Nanobody replacements against the papillomavirus protein E6

Our target is protein E6 from a papillomavirus: MEPVYSIPALCRLCRVTIDRLHLPCLFCHNVLSLGDLYSFMFKDLNVVIRGYRLFACCVNCLLISANYEMQQYYQCTANASTVQCLTRKSLLFLYVRCDVCMKPLSATEKFDCLTKNDEMHLVRSIWRGTCRLCRKK

The first incumbent is this nanobody, its residues numbered straight along the chain: EVQLVESGGGLVQPGGSLRLSCAASGYTFSPLGFGWYRQAPGKGREFVAAILGVSSTNYADSVKGRFTISRDNSKNTVYLQMNSLRAEDTAVYYCAARLSVDDDKEYWGQGTQVTVSS

The two are predicted to dock like this:
């Protein structure tokens, strides 16, 4: 069973700063820029071990992935209040990713969804909403 | 259980062509992406080609212009069309699939042998 690493855990293990990481993208195999590394880390994703090599995912491939999943794995739509009824949980205790960029929603962003009673989408059995950055668009 | 089965390998002369297939089963959702990898004797496994979503493709420099990856979601199958084969393309070819970005699991086939020899 291969270990699973976050970017911060990998940096700590290897005793390097994030700008010294040279990770290829799992999908396109291009080496991630510093911006791609921060995106991957900020989106709470884990490095994949493939043989003796480590992989992450660049911003562009994450956007393509989010769109594909929405189109192919969409299950239903419900307003934020209805999601709380369906799951029997406060939205604050649910793991929610952004529809567009895959960023996990912060507590503040989940509160935004509730206040506005946003439409949320169930995709691959995980609820999605809109983060503050993607909301501006 | 998730399974990947490669087929289409064989012996071919330099300059020839082969089409590899990888049939995927045991999924609830069509995989997010597929990749082809190869491993020659005494060497590590190397990237050949990948397809993300419907049509976003990427290739190793060594195969660009000669190999084409494609997928048929209705059959849960990915293909690798290999043209202008060279002796250096001799390897076991492996199919890999990834179901989603936030699933850490990656699935691999058992491999199919491609031999390019005079």
């Amino acid at each position: 069973m291969e270990p699973v690493y976050s970017i911060p855990a990998l940096c700590r293990l290897c005793r390097v700063t994030i700008d010294r990481l040279h990770l290829p993208c799992l999908f396109c195999h291009n080496v991630l820029s510093l911006g791609d590394l921060y995106s991957f880390m900020f989106k709470d994703l884990n490095v994949v071990i493939r043989g003796y090599r480590l992989f992450a995912c660049c911003v562009n491939c994450l956007l393509i992935s989010a769109n594909y999943e929405m189109q192919q794995y969409y299950q239903c739509t419900a307003n934020a209040s209805t999601v709380q009824c369906l799951t029997r949980k406060s939205l604050l205790f649910l793991y929610v990713r952004c529809d567009v960029c895959m960023k996990p929603l912060s507590a503040t962003e989940k509160f935004d969804c509730l206040t506005k009673n946003d439409e949320m989408h169930l995709v691959r059995s995980i609820w999605r909403g809109t983060c503050r950055l993607c909301r501006k668009k | 259980e998730v399974q990947l089965v490669e087929s289409g390998g064989g012996l071919v002369q330099p300059g020839g062509s082969l089409r590899l297939s990888c049939a995927a089963s045991g999924y609830t959702f069509s995989p997010l992406g597929f990749g082809w990898y190869r491993q020659a004797p005494g060497k590590g496994r190397e990237f050949v080609a990948a397809i993300l979503g419907v049509s976003s493709t990427n290739y190793a420099d060594s195969v660009k212009g000669r190999f084409t990856i494609s997928r048929d979601n209705s059959k849960n199958t990915v293909y690798l069309q290999m043209n202008s084969l060279r002796a250096e393309d001799t390897a076991v070819y492996y199919c890999a699939a990834r179901l989603s970005v936030d699933d850490d699991k990656e699935y691999w086939g058992q491999g199919t042998q491609v031999t390019v020899s005079s």

Both the structures and the binding outcomes are predictions, generated from modeled complexes of target and binder, and nothing here is measured.

1. The first design carries the replacement S56M. Ser56 sits in CDR2, the second binding loop of the nanobody, where it packs against Ile64 of the target. What happens when a small polar side chain becomes a long, nonpolar one? The design is predicted to bind much more weakly, so the incumbent stays as it is. Met56 cannot be placed with confidence in the model. Its contacts therefore don't tell us why the loss is so large.

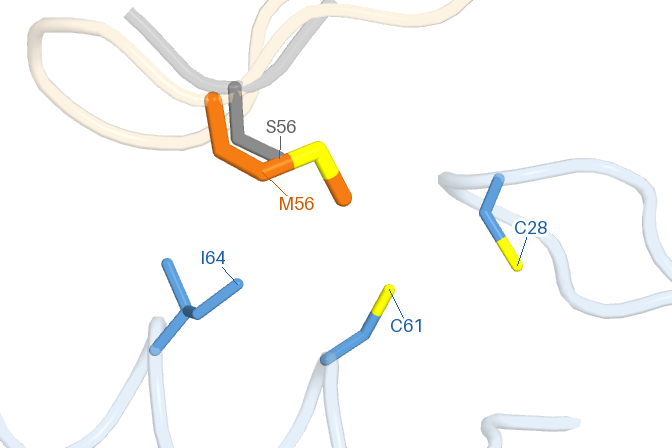
Close-up of S56M, with the old side chain in gray, the new one in orange and target residues Cys28, Cys61 and Ile64 in blue. Only one of the repeated predictions is pictured each time, with dashes for its possible hydrogen bonds; the text counts only contacts that most of the models share.

2. Next comes N58L, also in CDR2. In the incumbent, Asn58 rests against Cys28 of the target. Leucine is similar in size but has no polar group. This replacement is predicted to diminish binding, and the incumbent keeps Asn58. Leu58 still packs on Cys28 and adds His29, so the loss doesn't come from missing contact. Perhaps this spot prefers a polar side chain to a greasy one.

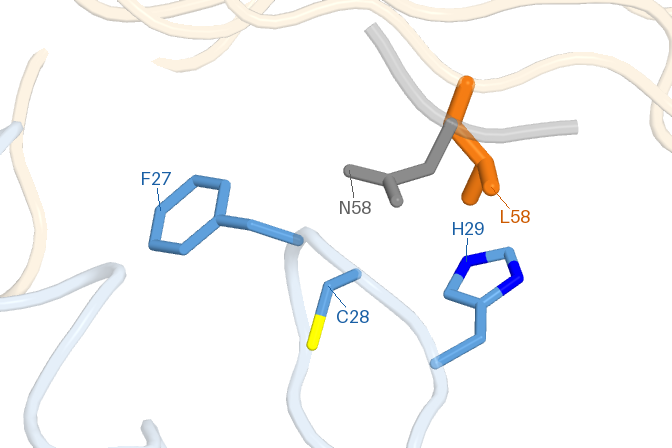
Close-up of N58L beside target residues Phe27, Cys28 and His29.

3. We stay in CDR2 for L52K. Leu52 packs on Phe27, Cys61 and Ile64 of the target, a largely nonpolar patch. The replacement puts a positive charge at the end of a long, flexible chain. Predicted affinity is far lower, and the design is dropped. The model finds no reliable position for Lys52. A likely reason is that a charged group is a poor substitute for leucine among such nonpolar neighbors.

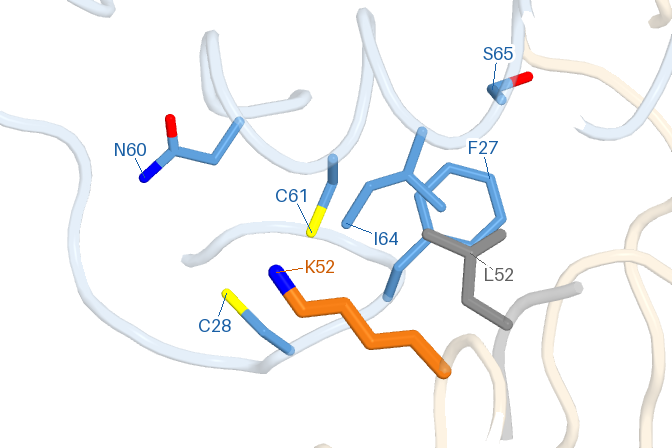
Close-up of L52K, with target residues Phe27, Cys28, Asn60, Cys61, Ile64 and Ser65.

4. Now we move to CDR3, the third loop, for R98Q. Arg98 packs on Leu26 and Phe27 of the target, but its positive charge lies close to another one, on the target's Arg50. Glutamine is shorter and neutral, yet still polar. The design outperforms the incumbent in silico and takes its place, so Gln98 is carried forward. Gln98 keeps the packing on Leu26 and Phe27 and now hydrogen-bonds to Arg50. Elsewhere, Tyr37 of the binder loses its contacts with Arg50. The gain probably reflects relief of the repulsion between like charges.

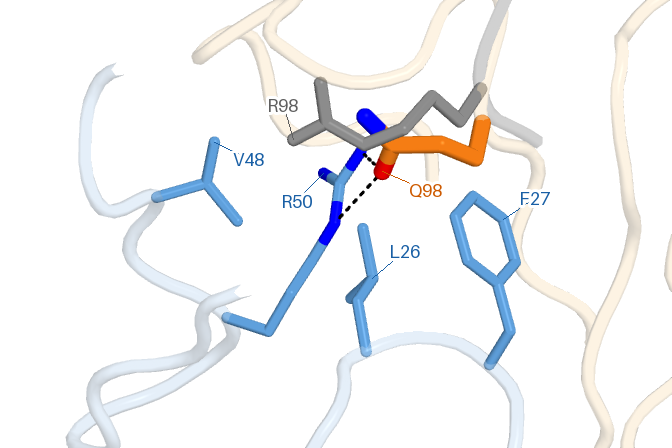
Close-up of R98Q near target residues Leu26, Phe27, Val48 and Arg50.

5. With Gln98 in place, N58L comes up again. Asn58 still packs on Cys28 of the target, so the question is whether the new background changes the answer. It doesn't: the design is predicted to bind more weakly, and Asn58 stays. As before, Leu58 touches both Cys28 and His29. The same result in two backgrounds makes it more plausible that losing the polar group is what hurts.

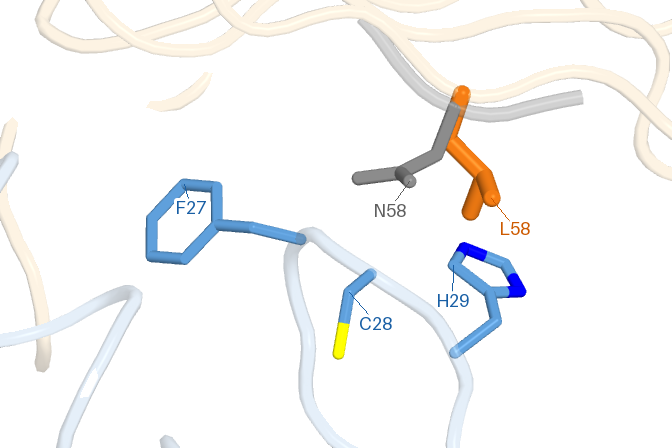
Close-up of N58L in the Gln98 background, with target residues Phe27, Cys28 and His29.

6. This design makes three replacements at once, S56Y, D104Y and E106Y. Ser56 packs on Ile64 of the target. In CDR3, Asp104 only grazes Val4, Val48 and Ile49, while Glu106 packs on Ile49 and Arg50 and its side chain hydrogen-bonds to the backbone of Gly51. Together, the three tyrosines underperform in silico, and none is kept. They do make contacts: Tyr56 reaches Cys61 and Ile64, Tyr104 packs on Val4 and Asn46 and bonds to the backbone of Asn46, and Tyr106 touches Glu2, Ile49 and Arg50. What disappears is the negative charge of Glu106 beside Arg50, but this design alone can't say which replacement is to blame.

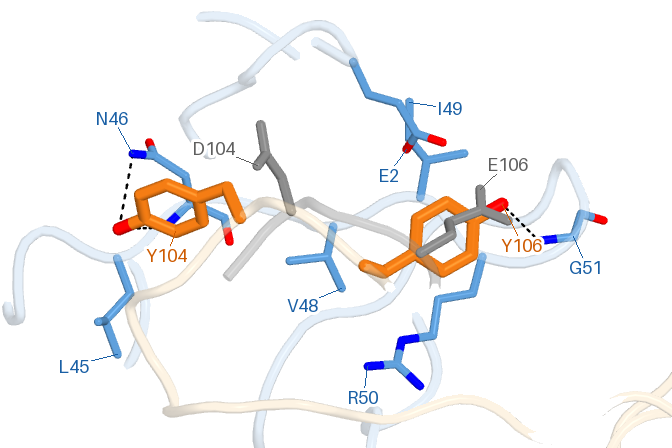
Close-up of D104Y and E106Y, with target residues Glu2, Leu45, Asn46, Val48, Ile49, Arg50 and Gly51.

7. So here is E106Y by itself. The incumbent's Glu106 again packs on Ile49 and Arg50 of the target and hydrogen-bonds to the backbone of Gly51. Alone, the replacement is predicted to be very harmful, and Glu106 remains. Tyr106 keeps only its packing on Arg50. The aromatic ring brings no negative charge to set against that arginine, which is a likely reason for the loss. It also suggests that E106Y was a burden in the previous design.

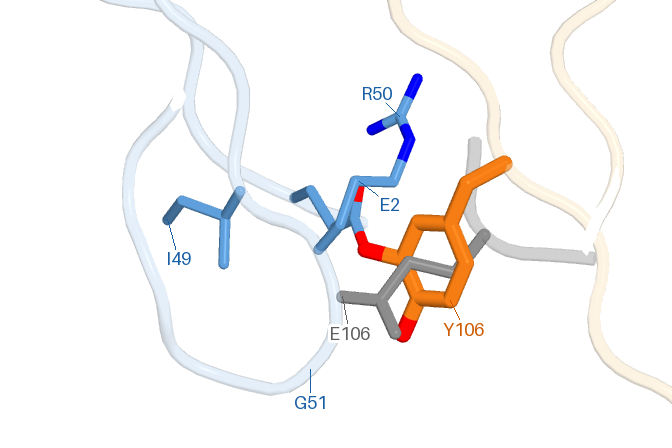
Close-up of E106Y, with target residues Glu2, Ile49, Arg50 and Gly51.

8. The next design tests S100D, in the middle of CDR3. Ser100 makes only slight contact with Glu69 and Arg124 of the target, one negative and one positive. An added negative charge could therefore be drawn either way. Predicted affinity is lower, and the incumbent holds. In the model, Asp100 ends up near Glu69 and forms no salt bridge with Arg124. Repulsion between the two acids is the simplest explanation.

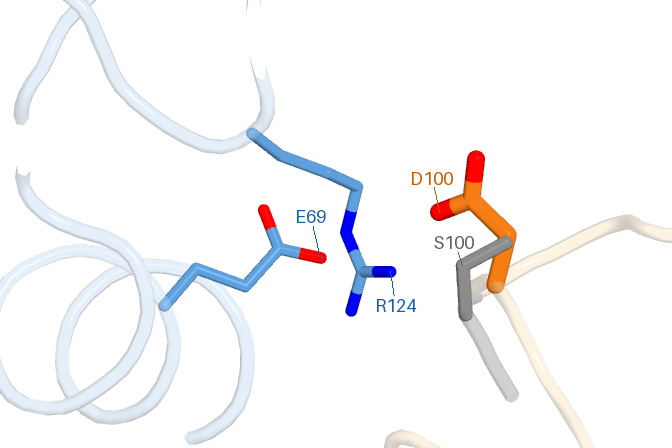
Close-up of S100D between target residues Glu69 and Arg124.

9. Another triple follows: N58H, S100K and V101D. Asn58 packs on Cys28 of the target, Ser100 grazes Glu69 and Arg124, and Val101 packs on Leu45, Cys57 and Leu62. The combination is predicted to bind much more weakly, and the incumbent is unchanged. None of the three new side chains has a trustworthy position. A charged aspartate in Val101's nonpolar surroundings is a reasonable suspect, but the replacements were never separated, so the blame stays shared.

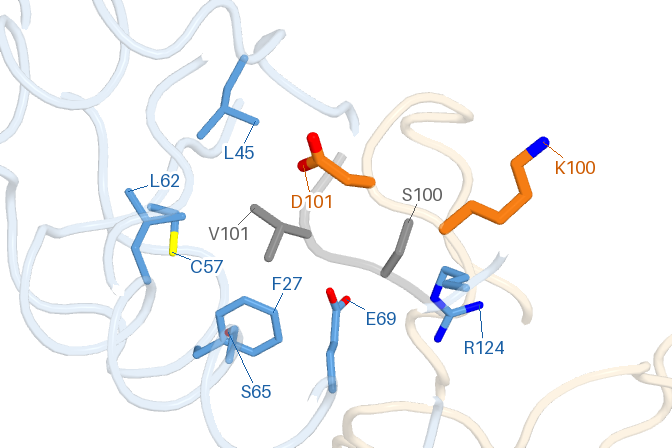
Close-up of S100K and V101D laid onto the earlier design's pose, with target residues Phe27, Leu45, Cys57, Leu62, Ser65, Glu69 and Arg124.

10. In CDR1, the first loop, we try P31R. Pro31 lies beside Tyr68 and Tyr73 of the target and hardly contacts either. The replacement is predicted to be severely harmful, and Pro31 stays. Arg31 makes the same faint contacts as the proline did. Elsewhere, Phe29 loses Arg124 and Ser56 loses Ile64. Those losses hint at a disturbed fit, but the contacts don't really account for so large a drop.

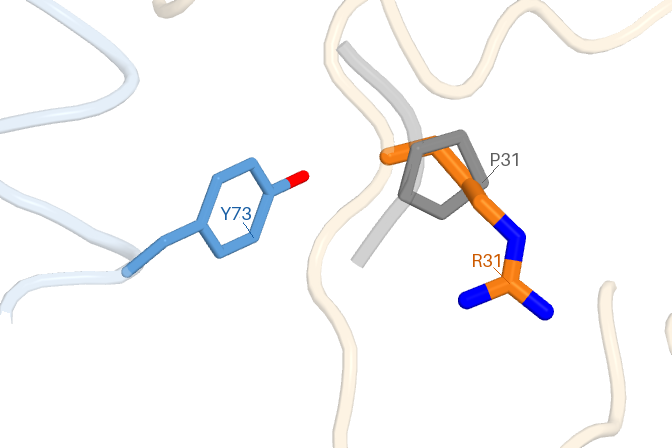
Close-up of P31R beside target residue Tyr73.

11. Back in CDR3, D102E keeps the negative charge and lengthens the side chain. Asp102 packs on Leu45 of the target in the incumbent's model. The longer acid is predicted to boost binding, and this design becomes the incumbent, with Glu102 joining Gln98. Glu102 now forms salt bridges with both Arg97 and Arg124, although it also comes near the like charge of Glu69. The extra reach toward two arginines probably outweighs that repulsion.

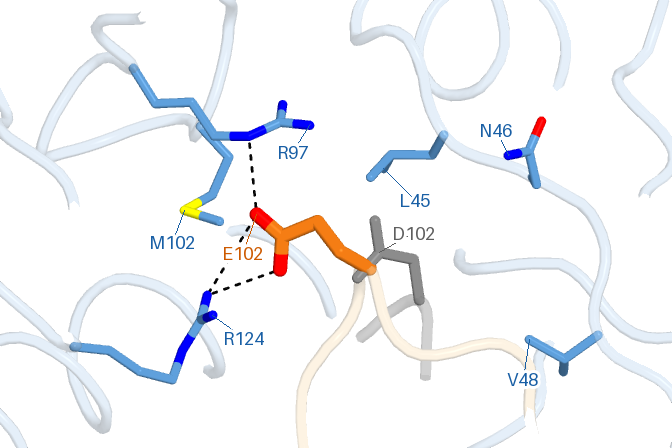
Close-up of D102E, with target residues Leu45, Asn46, Val48, Arg97, Met102 and Arg124.

12. Two positions along, the replacement is D104T. Asp104 packs on Val4 of the target. Threonine is about the same size but carries no charge. The design is predicted to bind more tightly, so Thr104 is carried forward in a new incumbent. Its contacts are light, spread over Glu2, Val4, Asn46, Val47, Val48 and Arg50. With several valines nearby, a neutral side chain may simply be more at ease here than a charged one.

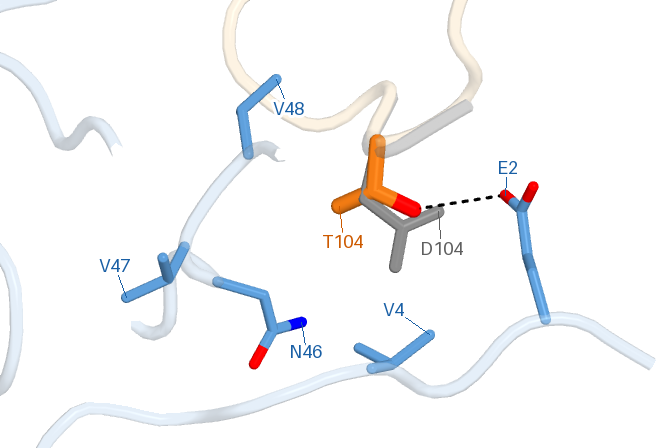
Close-up of D104T, with target residues Glu2, Val4, Asn46, Val47 and Val48.

13. Three replacements arrive together: Y27V, F29D and S100H. Tyr27 in CDR1 has no steady contact with the target, Phe29 packs on Tyr73 and Arg124, and Ser100 packs on Arg124. As a set they outperform the incumbent in silico, and all three are kept. Val27 still touches nothing steadily, and Asp29 retains Tyr73 but not Arg124. His100 packs on Arg124 and hydrogen-bonds to it. That new bond may help, but the credit belongs to the trio until something separates them.

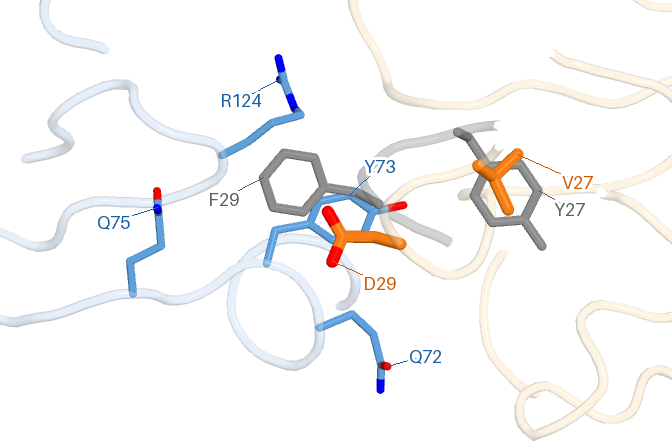
Close-up of Y27V and F29D, with target residues Gln72, Tyr73, Gln75 and Arg124.

14. We return to CDR2 with S56E. Ser56 still packs on Ile64 of the target, and the replacement is both longer and negatively charged. It is predicted to be harmless, with no clear change in affinity, so the incumbent keeps its serine. Glu56 packs on Ile64 just as Ser56 did, which fits the flat result. Since glutamate is also a long side chain, length alone can't explain the trouble with S56M.

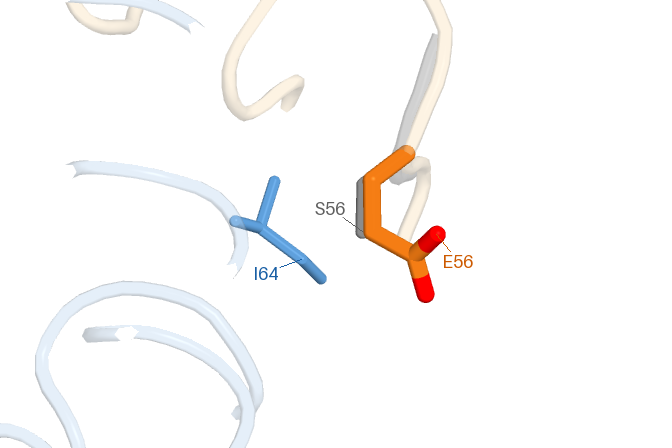
Close-up of S56E beside target residue Ile64.

15. This design combines Q98R, E102S and T104D. Gln98 packs on Leu26 and Phe27 of the target and hydrogen-bonds to Arg50, Glu102 holds its salt bridges with Arg97 and Arg124, and Thr104 packs on Val48. The combination is predicted to bind far more weakly, and the incumbent stands. Arg98 loses the bond to Arg50, Ser102 loses both salt bridges, and Asp104 barely meets Val4. The shares can't be divided, but each change gives up a feature that came with an earlier gain.

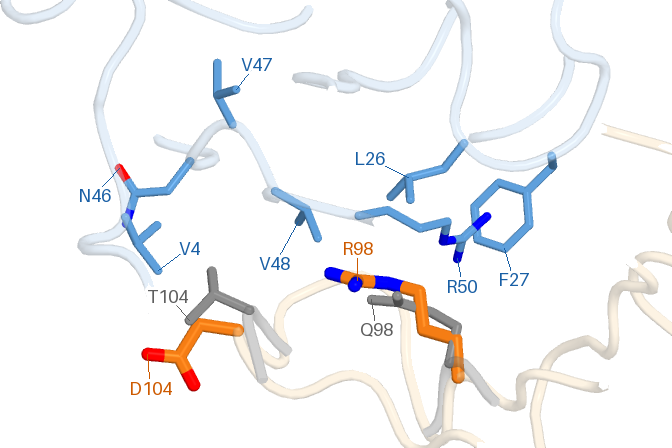
Close-up of Q98R and T104D, with target residues Val4, Leu26, Phe27, Asn46, Val47, Val48 and Arg50.

16. At position 100 we now try H100N. His100 packs on Arg124 of the target and hydrogen-bonds to it. Asparagine is smaller, still polar and not aromatic. Predicted binding is essentially unchanged, and the incumbent keeps His100. Asn100 still packs on Arg124 but loses the hydrogen bond, so that bond seems to matter little to the prediction.

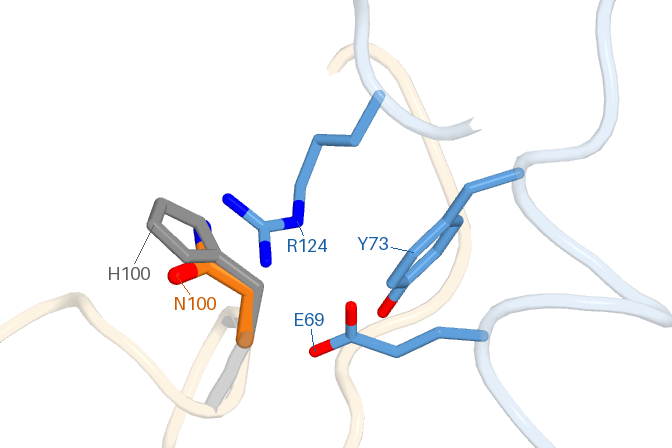
Close-up of H100N, with target residues Glu69, Tyr73 and Arg124.

17. The replacement A96S falls at the start of CDR3, where Ala96 has no steady contact with the target. It is predicted to be neutral, and Ala96 stays. Ser96 only brushes Arg50. Elsewhere, the side chains of Asn58 and Glu106 lose hydrogen bonds to the target's backbone, yet the prediction hardly moves. Those two bonds may therefore count for less than they appear to.

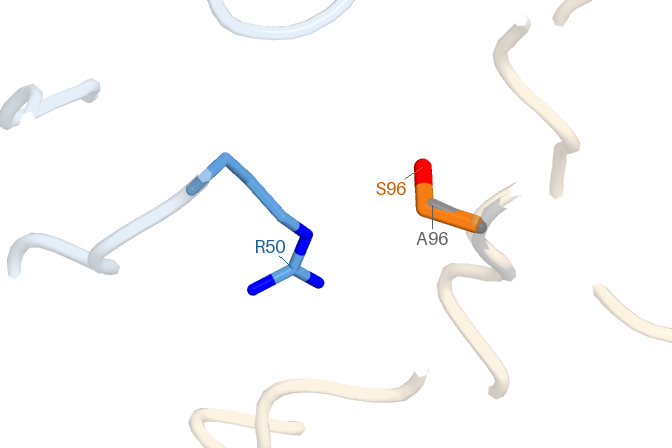
Close-up of A96S beside target residue Arg50.

The overall best is the design that brought in Val27, Asp29 and His100, on top of Gln98, Glu102 and Thr104. It is predicted to bind much more tightly than the starting nanobody: EVQLVESGGGLVQPGGSLRLSCAASGVTDSPLGFGWYRQAPGKGREFVAAILGVSSTNYADSVKGRFTISRDNSKNTVYLQMNSLRAEDTAVYYCAAQLHVEDTKEYWGQGTQVTVSS

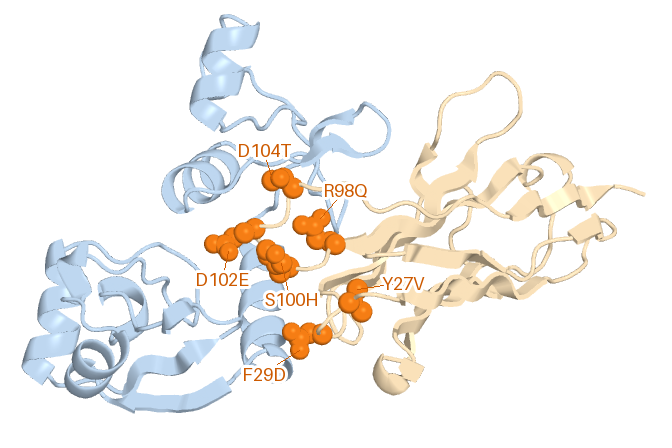
The whole final complex, with the target in pale blue, the binder in pale orange and the side chains that differ from the start as orange spheres.

So what does this target want from a binder? The predictions favor a nonpolar anchor at position 52, where leucine fills the patch formed by Phe27, Cys61 and Ile64, and lysine fails badly. Leu32 packs close by, on Phe27, Ser65 and Tyr68, but was never varied.

Around that anchor, charge decides much. E6 presents Arg50, Arg97 and Arg124 here. Position 98 favors a neutral polar side chain such as glutamine over an arginine facing Arg50. Position 106 favors glutamate over tyrosine, and position 102 favors an acid long enough to reach Arg97 and Arg124. An acid is not welcome everywhere, though: at position 100, aspartate comes too near Glu69, while histidine and asparagine do equally well. At position 104, small, neutral threonine is favored over aspartate.

Asparagine at position 58 is preferred to leucine in both backgrounds tried, and proline at 31 is far better than arginine, for reasons the contacts leave open. Position 56 accepts serine or glutamate but not methionine. Some lessons stay tentative. Valine at 101 suits its nonpolar neighbors, but aspartate was tried there only in company, and the benefit of Val27 and Asp29 was never separated from that of His100.

In short, the predictions favor keeping the nonpolar anchor, answering the arginines with well-placed acids, and avoiding positive charge beside Arg50 or negative charge beside Glu69.